# Designing a minibinder for (R)-mandelonitrile lyase

A site that mixes hydrophobic and charged side chains poses a chemical problem: a binder must displace water from the former without leaving the latter buried and unpaired. This site on (R)-mandelonitrile lyase from Granulicella tundricola has both, spread over loops and strands. Every structure and binding effect described here is computed, not measured.

Target sequence: MEIKRVGSQASGKGPADWFTGTVRIDPLFQAPDPALVAGASVTFEPGARTAWHTHPLGQTLIVTAGCGWAQREGGAVEEIHPGDVVWFSPGEKHWHGAAPTTAMTHLAIQERLDGKAVDWMEHVTDEQYRR

Starting binder sequence: DRELRRAVEAELAVLRPEREPLRRRLRELERAAREEGDDSPENRRARERLRRMIKANMDKFDAIASLIYPL

Computed backbone of the complex, before any changes:
């Protein structure tokens, strides 16, 4: 049994390579081998969002605060709220972030496949973000 | 680990500045092809080479950053 104590892991600024706007990443866990699952809490300032991306084994989001937006390629932008659980299927191109006027925090949980948990693609433009 | 985070952040700080001039040059060649009709075989080869270089840099960035940002 391993307990990750609050405050034992440093917060990081989400790199501009993966995000638009201001994002804080709070690592939660990275399972030791042979497990391949990892998770973080991610906080988006209003208007901030991920780039378009895929996860080879999918991704689970659990919204914990604020008001979020998420969209899969070819779908509508969906509003997500605290308590919502979002599942993105393997290979499903998507993005997520905060609504324009309200911050959002979610947990993100995904698995590595062949050393890789994510494929980051192009940034979401303001035009795409506004629907 | 603090040492790991510091090492990762130092490597990322090198990769990002290496990528920016490549992206700027690619945008210039793409604009020339779209707006000025300069879509020569030489321009196409240059765009392909720049795209490969940018992708290699991003793949390295993502692999290294994933060591401390479990996303």
């Amino acid at each position: 049994m391993e307990i990750k104590r609050v405050g034992s892991q440093a917060s990081g600024k989400g790199p501009a390579d993966w995000f638009t706007g201001t994002v804080r990443i709070d690592p939660l866990f990275q399972a030791p081998d042979p497990a391949l699952v990892a998770g973080a809490s991610v906080t988006f300032e209003p208007g901030a969002r991920t780039a378009w991306h895929t996860h080879p084994l999918g991704q689970t989001l659990i919204v914990t605060a604020g008001c979020g937006w998420a969209q899969r390629e070819g779908g509508a932008v969906e509003e997500i709220h605290p308590g919502d659980v979002v599942w993105f299927s393997p290979g499903e191109k998507h993005w997520h972030g905060a609504a324009p006027t309200t911050a959002m925090t979610h947990l993100a949980i995904q698995e590595r496949l062949d050393g890789k948990a994510v494929d980051w693609m192009e940034h979401v433009t303001d035009e795409q973000y506004r629907r | 680990d603090r040492e790991l985070r510091r090492a990762v952040e130092a490597e990322l700080a090198v990769l990002r500045p290496e990528r920016e001039p490549l992206r700027r040059r690619l945008r210039e060649l793409e604009r020339a092809a779209r707006e000025e009709g300069d879509d020569s075989p030489e321009n196409r080869r240059a765009r392909e080479r720049l795209r490969r270089m940018i992708k290699a840099n991003m793949d390295k960035f993502d692999a290294i950053a994933s060591l401390i940002y479990p996303l």

The 71-residue binder has two helices and a short tail. On helix 1, Arg16 and Arg19 form salt bridges with target Asp17. Phe61, Asp62 and Ala65 on helix 2, with Tyr69 and Leu71 in the tail, surround target Trp18. Each candidate mutates the baseline, the best binder so far, and is compared with it.

## The helices and the tail

After A65I, does the binder hold the target more or less avidly? Less avidly, the prediction suggests. Ala65 rests against target Trp18, and the isoleucine variant has no reliable pose, perhaps because a branched side chain needs more room.

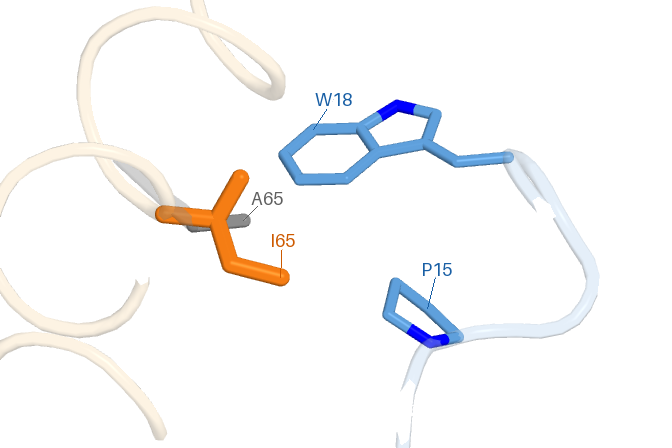
A65I near target Pro15 and Trp18, with the old side chain gray, the new one orange and target residues blue. Here and below, any dashes link polar atoms that lie close in one sampled model; only those that persist from model to model count as bonds in the text.

Does D62V/I68Y enhance binding? No, it reduces predicted binding. Asp62 hydrogen-bonds to target Trp18, which valine's side chain cannot do, while Ile68 only grazes target Pro27. The new contacts are uncertain, and neither mutation can be singled out.

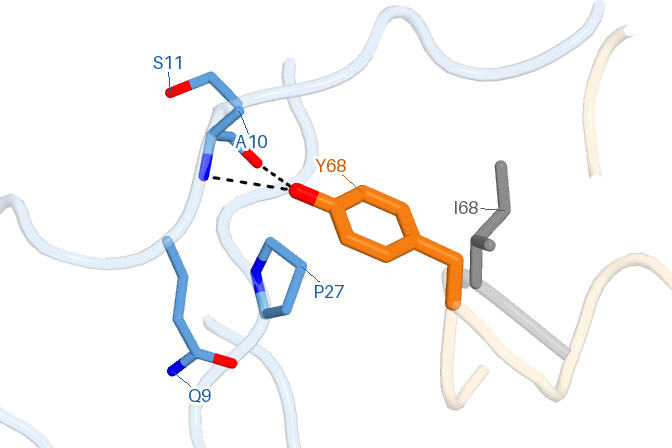
I68Y near target Gln9, Ala10, Ser11 and Pro27.

Might E20R be expected to bind more poorly? No; predicted binding is similar. Neither glutamate nor arginine makes a lasting target contact from this helix 1 position, which probably explains why the charge reversal is tolerated.

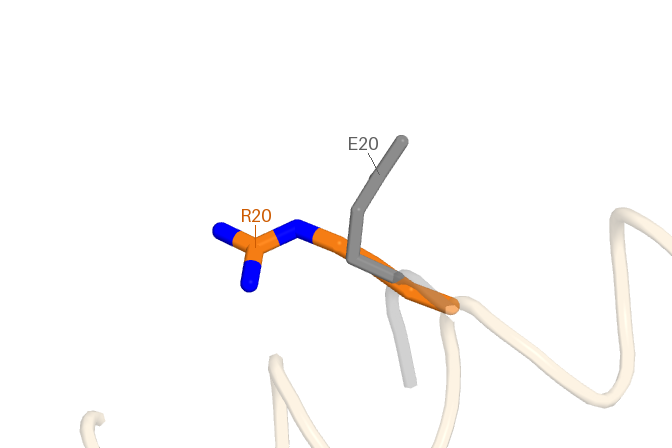
E20R, with no target residue close enough to draw.

Would F61N/P70L be worth keeping? No, modelled binding declines sharply. Phe61 lies against target Pro15, Asp17 and Trp18. Pro70 touches target Pro27 and Ala40, and its backbone hydrogen-bonds to target Gln110. The candidate cannot be placed confidently, plausibly because it gives up both an aromatic face and the proline's rigidity.

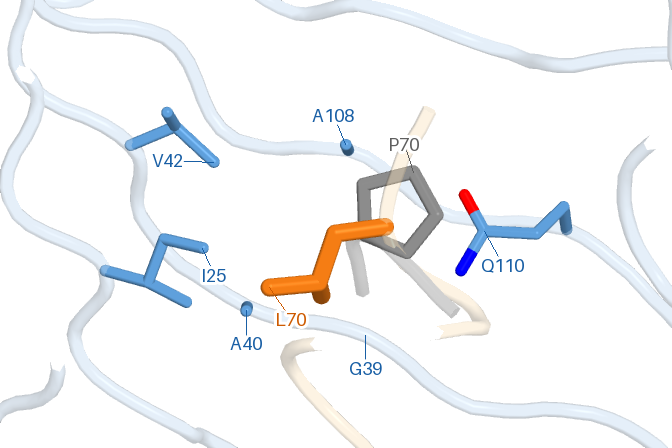
P70L near target Ile25, Ala40 and Gln110, with the old binder laid onto the new pose.

What does F61Y/L71W do to affinity? It lowers predicted affinity greatly. Leu71 nestles against target Trp18, Phe19 and Ile25, and Phe61 also meets that tryptophan. Enlarging both may crowd the patch, though no dependable pose shows how.

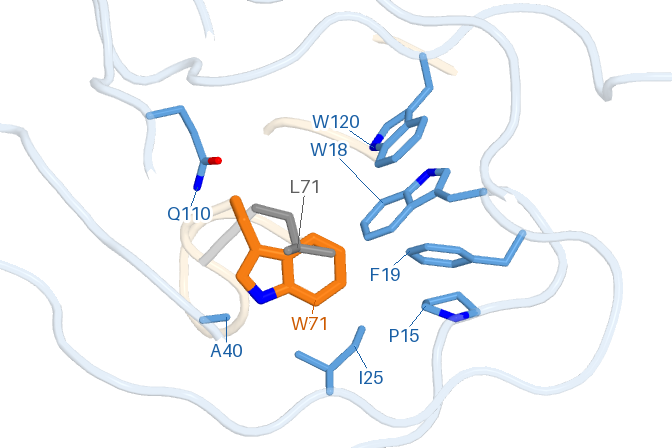
L71W near target Trp18, Phe19 and Ile25.

Is A65I/Y69L a stronger binder than the baseline? No, it is computed to be weaker, with its position unresolved. Tyr69 spans target Gly12, Pro15, Trp18 and Ile25, which leucine may cover less well. However, A65I is unfavorable alone, so leucine's share is unknown.

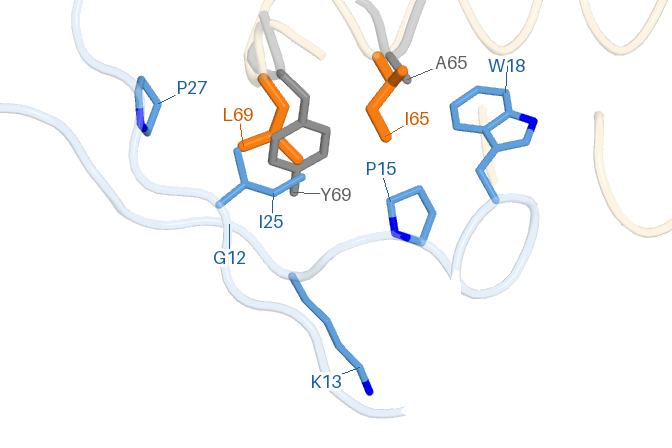
Y69L and A65I near target Gly12, Pro15, Trp18 and Ile25.

After F61K/S66H, is binding more or less avid? Far less avid, by prediction, and no clear pose emerges. Ser66 only brushes target Trp18 and Gln30, whereas Phe61 is well packed. Replacing its ring with a charged chain is the likelier cause, but histidine could contribute.

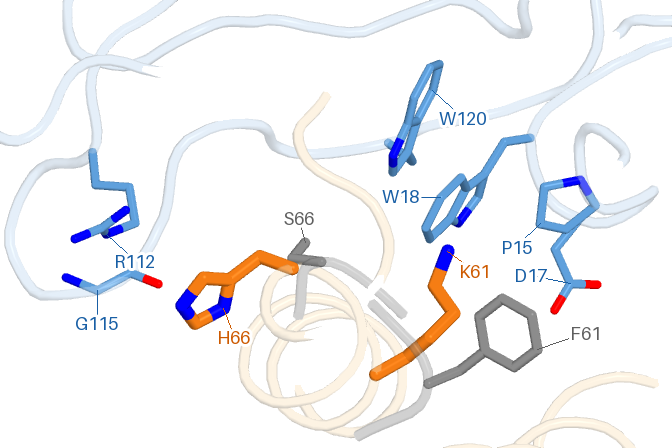
F61K and S66H near target Pro15, Asp17, Trp18 and Arg112.

Does A65Y/P70Q enhance binding? No, it reduces modelled binding. Tyrosine may be too large for alanine's place beside target Trp18, and glutamine may loosen the tail where proline meets target Pro27 and Ala40. Without a trustworthy pose, both remain inferences.

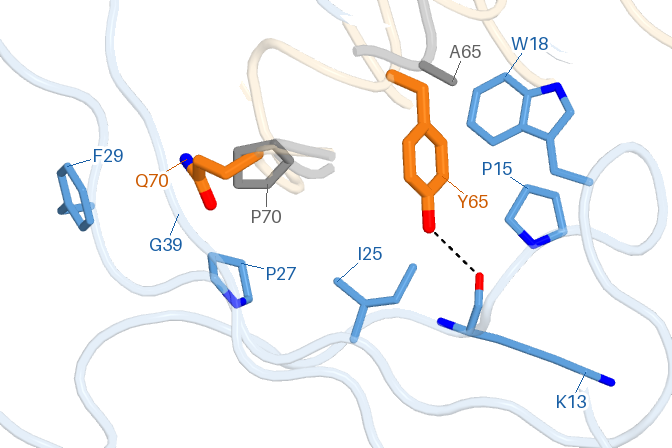
P70Q and A65Y near target Trp18, Pro27 and Phe29.

## Helix 1 beside target Pro15 and Asp17

Might R16S be expected to bind more poorly? No; computed binding is similar. The salt bridge to target Asp17 becomes a serine hydrogen bond, which may be compensation enough. The starting design remains the baseline.

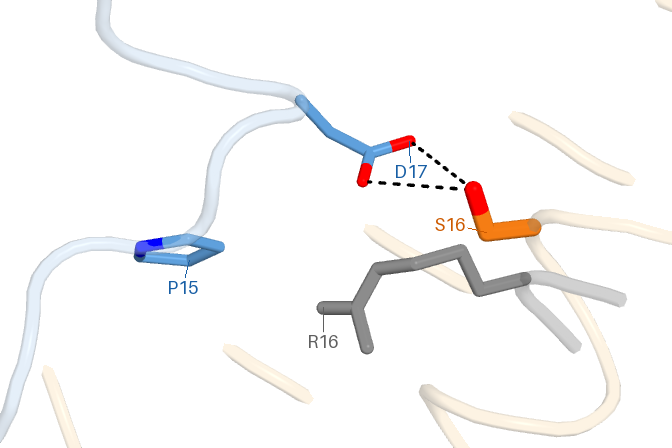
R16S near target Pro15 and Asp17.

Would L12M be worth keeping? Yes, predicted binding improves slightly. Leu12 has no consistent target contact, but Met12 settles against target Pro15, presumably because its longer, unbranched chain can reach the nonpolar ring. L12M joins the baseline.

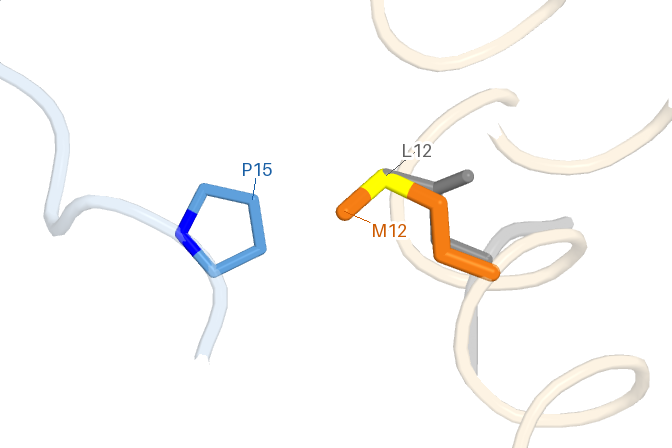
L12M near target Pro15.

## Around target Trp18 and its charged neighbors

What does D62T/Y69F do to affinity? It raises predicted affinity, and both mutations are carried forward. Asp62 hydrogen-bonds to target Trp18 and touches target Trp120; Thr62 packs against both rings. Phe69 retains tyrosine's partners, target Gly12, Pro15, Trp18 and Ile25. Shedding a charge and a hydroxyl may make this surface easier to bury. Elsewhere, binder Arg16 and Met58 gain packing with target Asp17, and binder Lys55 forms a salt bridge with target Asp119.

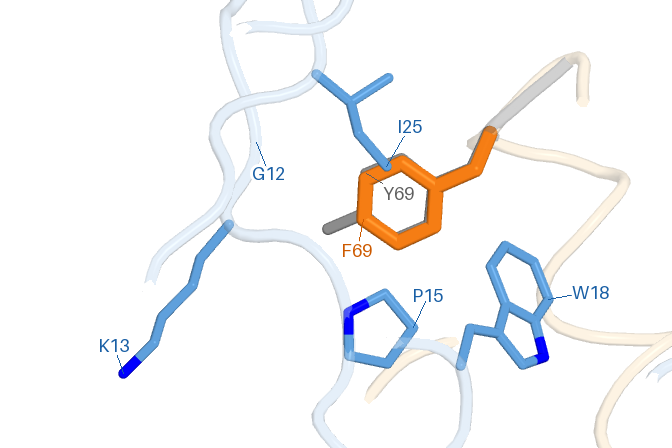
Y69F near target Gly12, Pro15, Trp18 and Ile25.

Is M12L/K55R a stronger binder than this baseline? No, it is predicted to be weaker. Leu12 gives up the contact with target Pro15. Arg55 escapes the like charge of target Lys116 but loses the salt bridge to target Asp119, and binder Arg16 stops packing against target Asp17. Each loss may contribute.

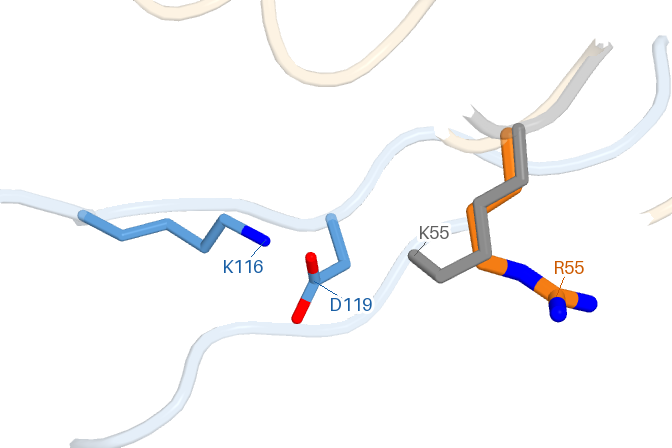
K55R near target Lys116 and Asp119.

After R19K/F61Y, is binding more or less avid? Less avid, the modelling suggests. Lys19 keeps the salt bridge to target Asp17 without arginine's packing, and binder Arg23 replaces Arg16 in pairing with that aspartate. Tyr61 touches the same residues as Phe61. Its hydroxyl may be costly to bury, but the contacts give no clear explanation.

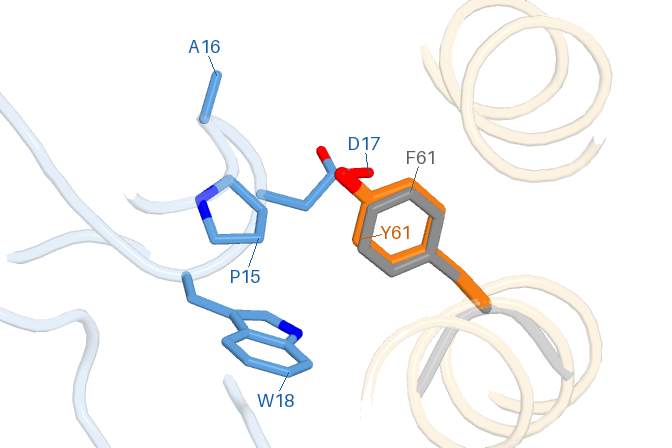
F61Y near target Pro15, Asp17 and Trp18.

Does F69Y enhance binding? No, it reduces predicted binding. Tyr69 loses touch with target Gly12, and binder Thr62 no longer packs against target Trp18. Gains elsewhere, including a backbone hydrogen bond from binder Leu67 to target Gln30, apparently fail to compensate. This reversal isolates position 69: alongside Thr62, the ring is favored without its hydroxyl.

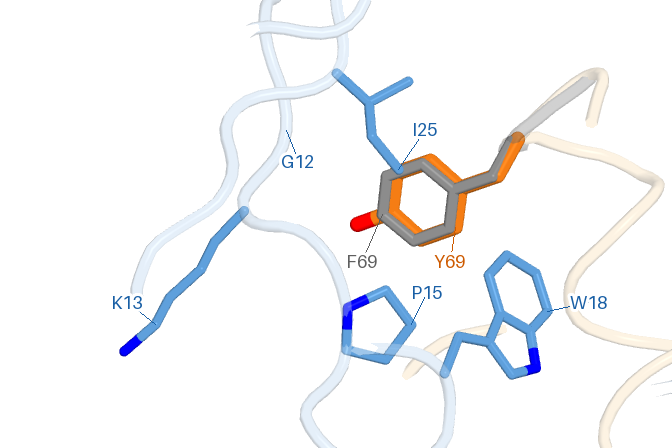
F69Y near target Gly12, Pro15, Trp18 and Ile25.

Might S66Y/F69Y be expected to bind more poorly? Yes, much poorer binding is expected. Unlike the lightly engaged serine, Tyr66 lies against target Gln30 and Arg112, hydrogen-bonding to the latter. Tyr69 adds a hydrogen bond to the backbone of target Lys13. Yet binder Arg16, Thr62 and Pro70 lose packing with target Asp17, Trp18 and Pro27, respectively, suggesting that the new bonds come at the expense of the overall fit.

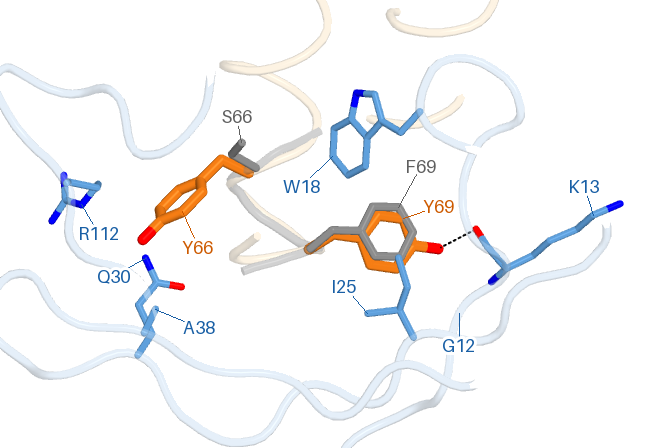
F69Y and S66Y near target Lys13, Trp18, Gln30 and Arg112.

Would R19Y/T62Y be worth keeping? No, computed binding declines steeply, leaving no convincing pose. Tyrosine cannot reproduce the salt bridge from Arg19 to target Asp17, and it may overfill the place of Thr62 beside target Trp18 and Trp120.

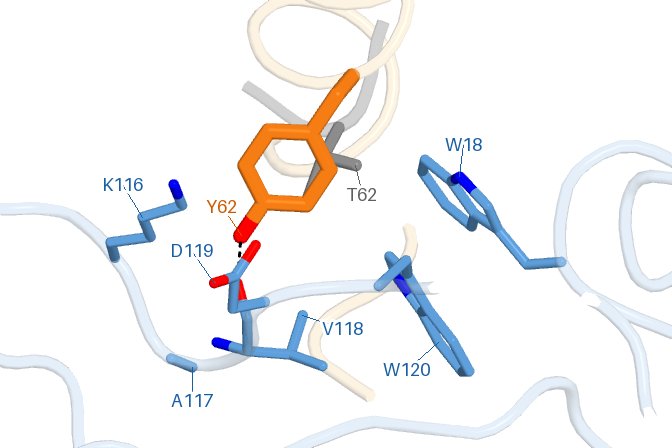
T62Y near target Trp18, Val118 and Trp120.

What does T62W do to affinity? It lowers modelled affinity greatly. Trp62 still touches target Trp18 and Trp120 and adds target Val118. However, binder Asp59 loses its salt bridge to target Lys116, while binder Phe61 and Arg16 lose packing with target Pro15 and Asp17, respectively. The bulky ring probably pushes its neighbors out of place.

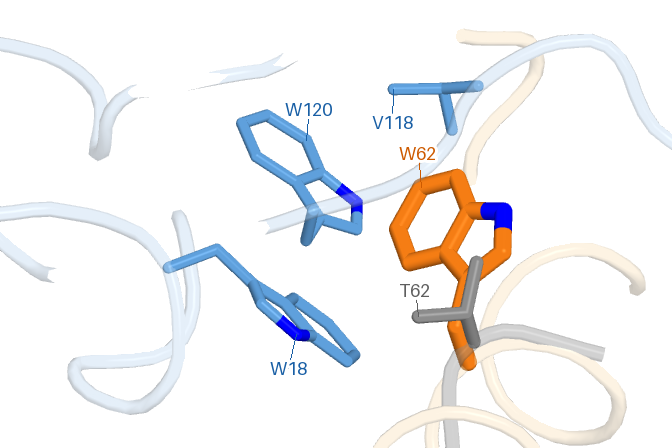
T62W near target Trp18, Val118 and Trp120.

## Along helix 1

Is R16S/R19K a stronger binder than the baseline? Yes, it is predicted to be stronger, and it becomes the baseline. Both arginines pack against and pair with target Asp17; in their place, Ser16 supplies a hydrogen bond and Lys19 a salt bridge. Binder Arg5 gains a hydrogen bond to the backbone of target Ser11. Smaller partners may fit the aspartate more easily, but R16S alone is neutral in the starting design and R19K is never tested alone, so the credit belongs to the pair.

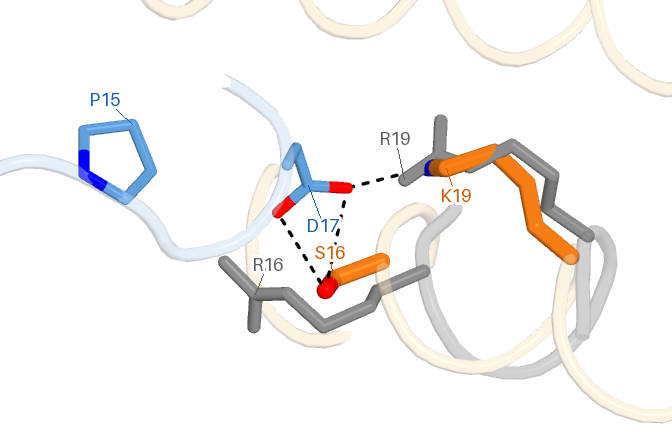
R16S and R19K near target Pro15 and Asp17.

After V14K/L15Y, is binding more or less avid? Far less avid, according to the prediction. Neither position holds a target contact before or after. Binder Arg5 loses its bond to target Ser11, while binder Arg23 and Phe69 gain contacts with target His123 and Lys13, respectively. These shifts do not explain so large a drop; the binder's own packing may be disturbed.

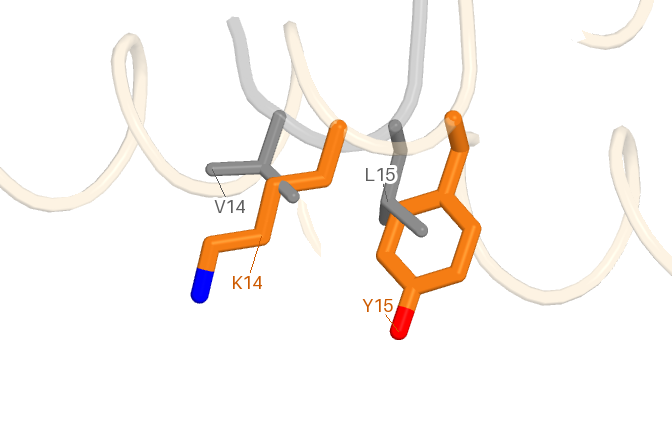
V14K and L15Y, with no target residue close enough to draw.

## The whole interface

The best design carries L12M/R16S/R19K/D62T/Y69F. It is predicted to bind far better than the start, with moderate confidence in its modelled interface.

Final binder sequence: DRELRRAVEAEMAVLSPEKEPLRRRLRELERAAREEGDDSPENRRARERLRRMIKANMDKFTAIASLIFPL

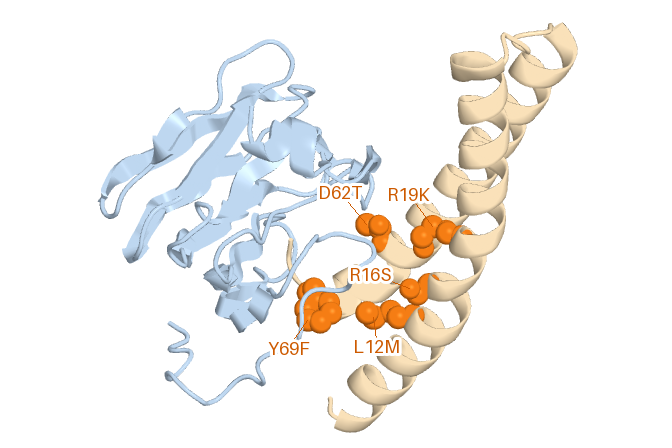
The final complex, with the target pale blue, the binder pale orange and side chains that differ from the start as orange spheres.

The predictions favor a close, largely nonpolar fit around target Trp18. The binder supplies it with phenylalanines at 61 and 69, a small alanine at 65, leucine at 71 and a compact, uncharged threonine at 62, which also hydrogen-bonds to that tryptophan in the final model. Binder Pro70 seats the tail on the target's strands, and Met12 reaches target Pro15.

Around this core, they favor binder Ser16 and Lys19 together as polar partners for target Asp17, with binder Lys55 and Asp59 paired to target Asp119 and Lys116. They disfavor large rings at binder position 62, extra bulk at 65 and a hydroxyl on the ring at 69. Candidates that alter 61, 66, 70, 71, or 14 and 15 also fare poorly, although that evidence comes only from paired mutations. In these models, a new contact is seldom worth disturbing the packing already in place.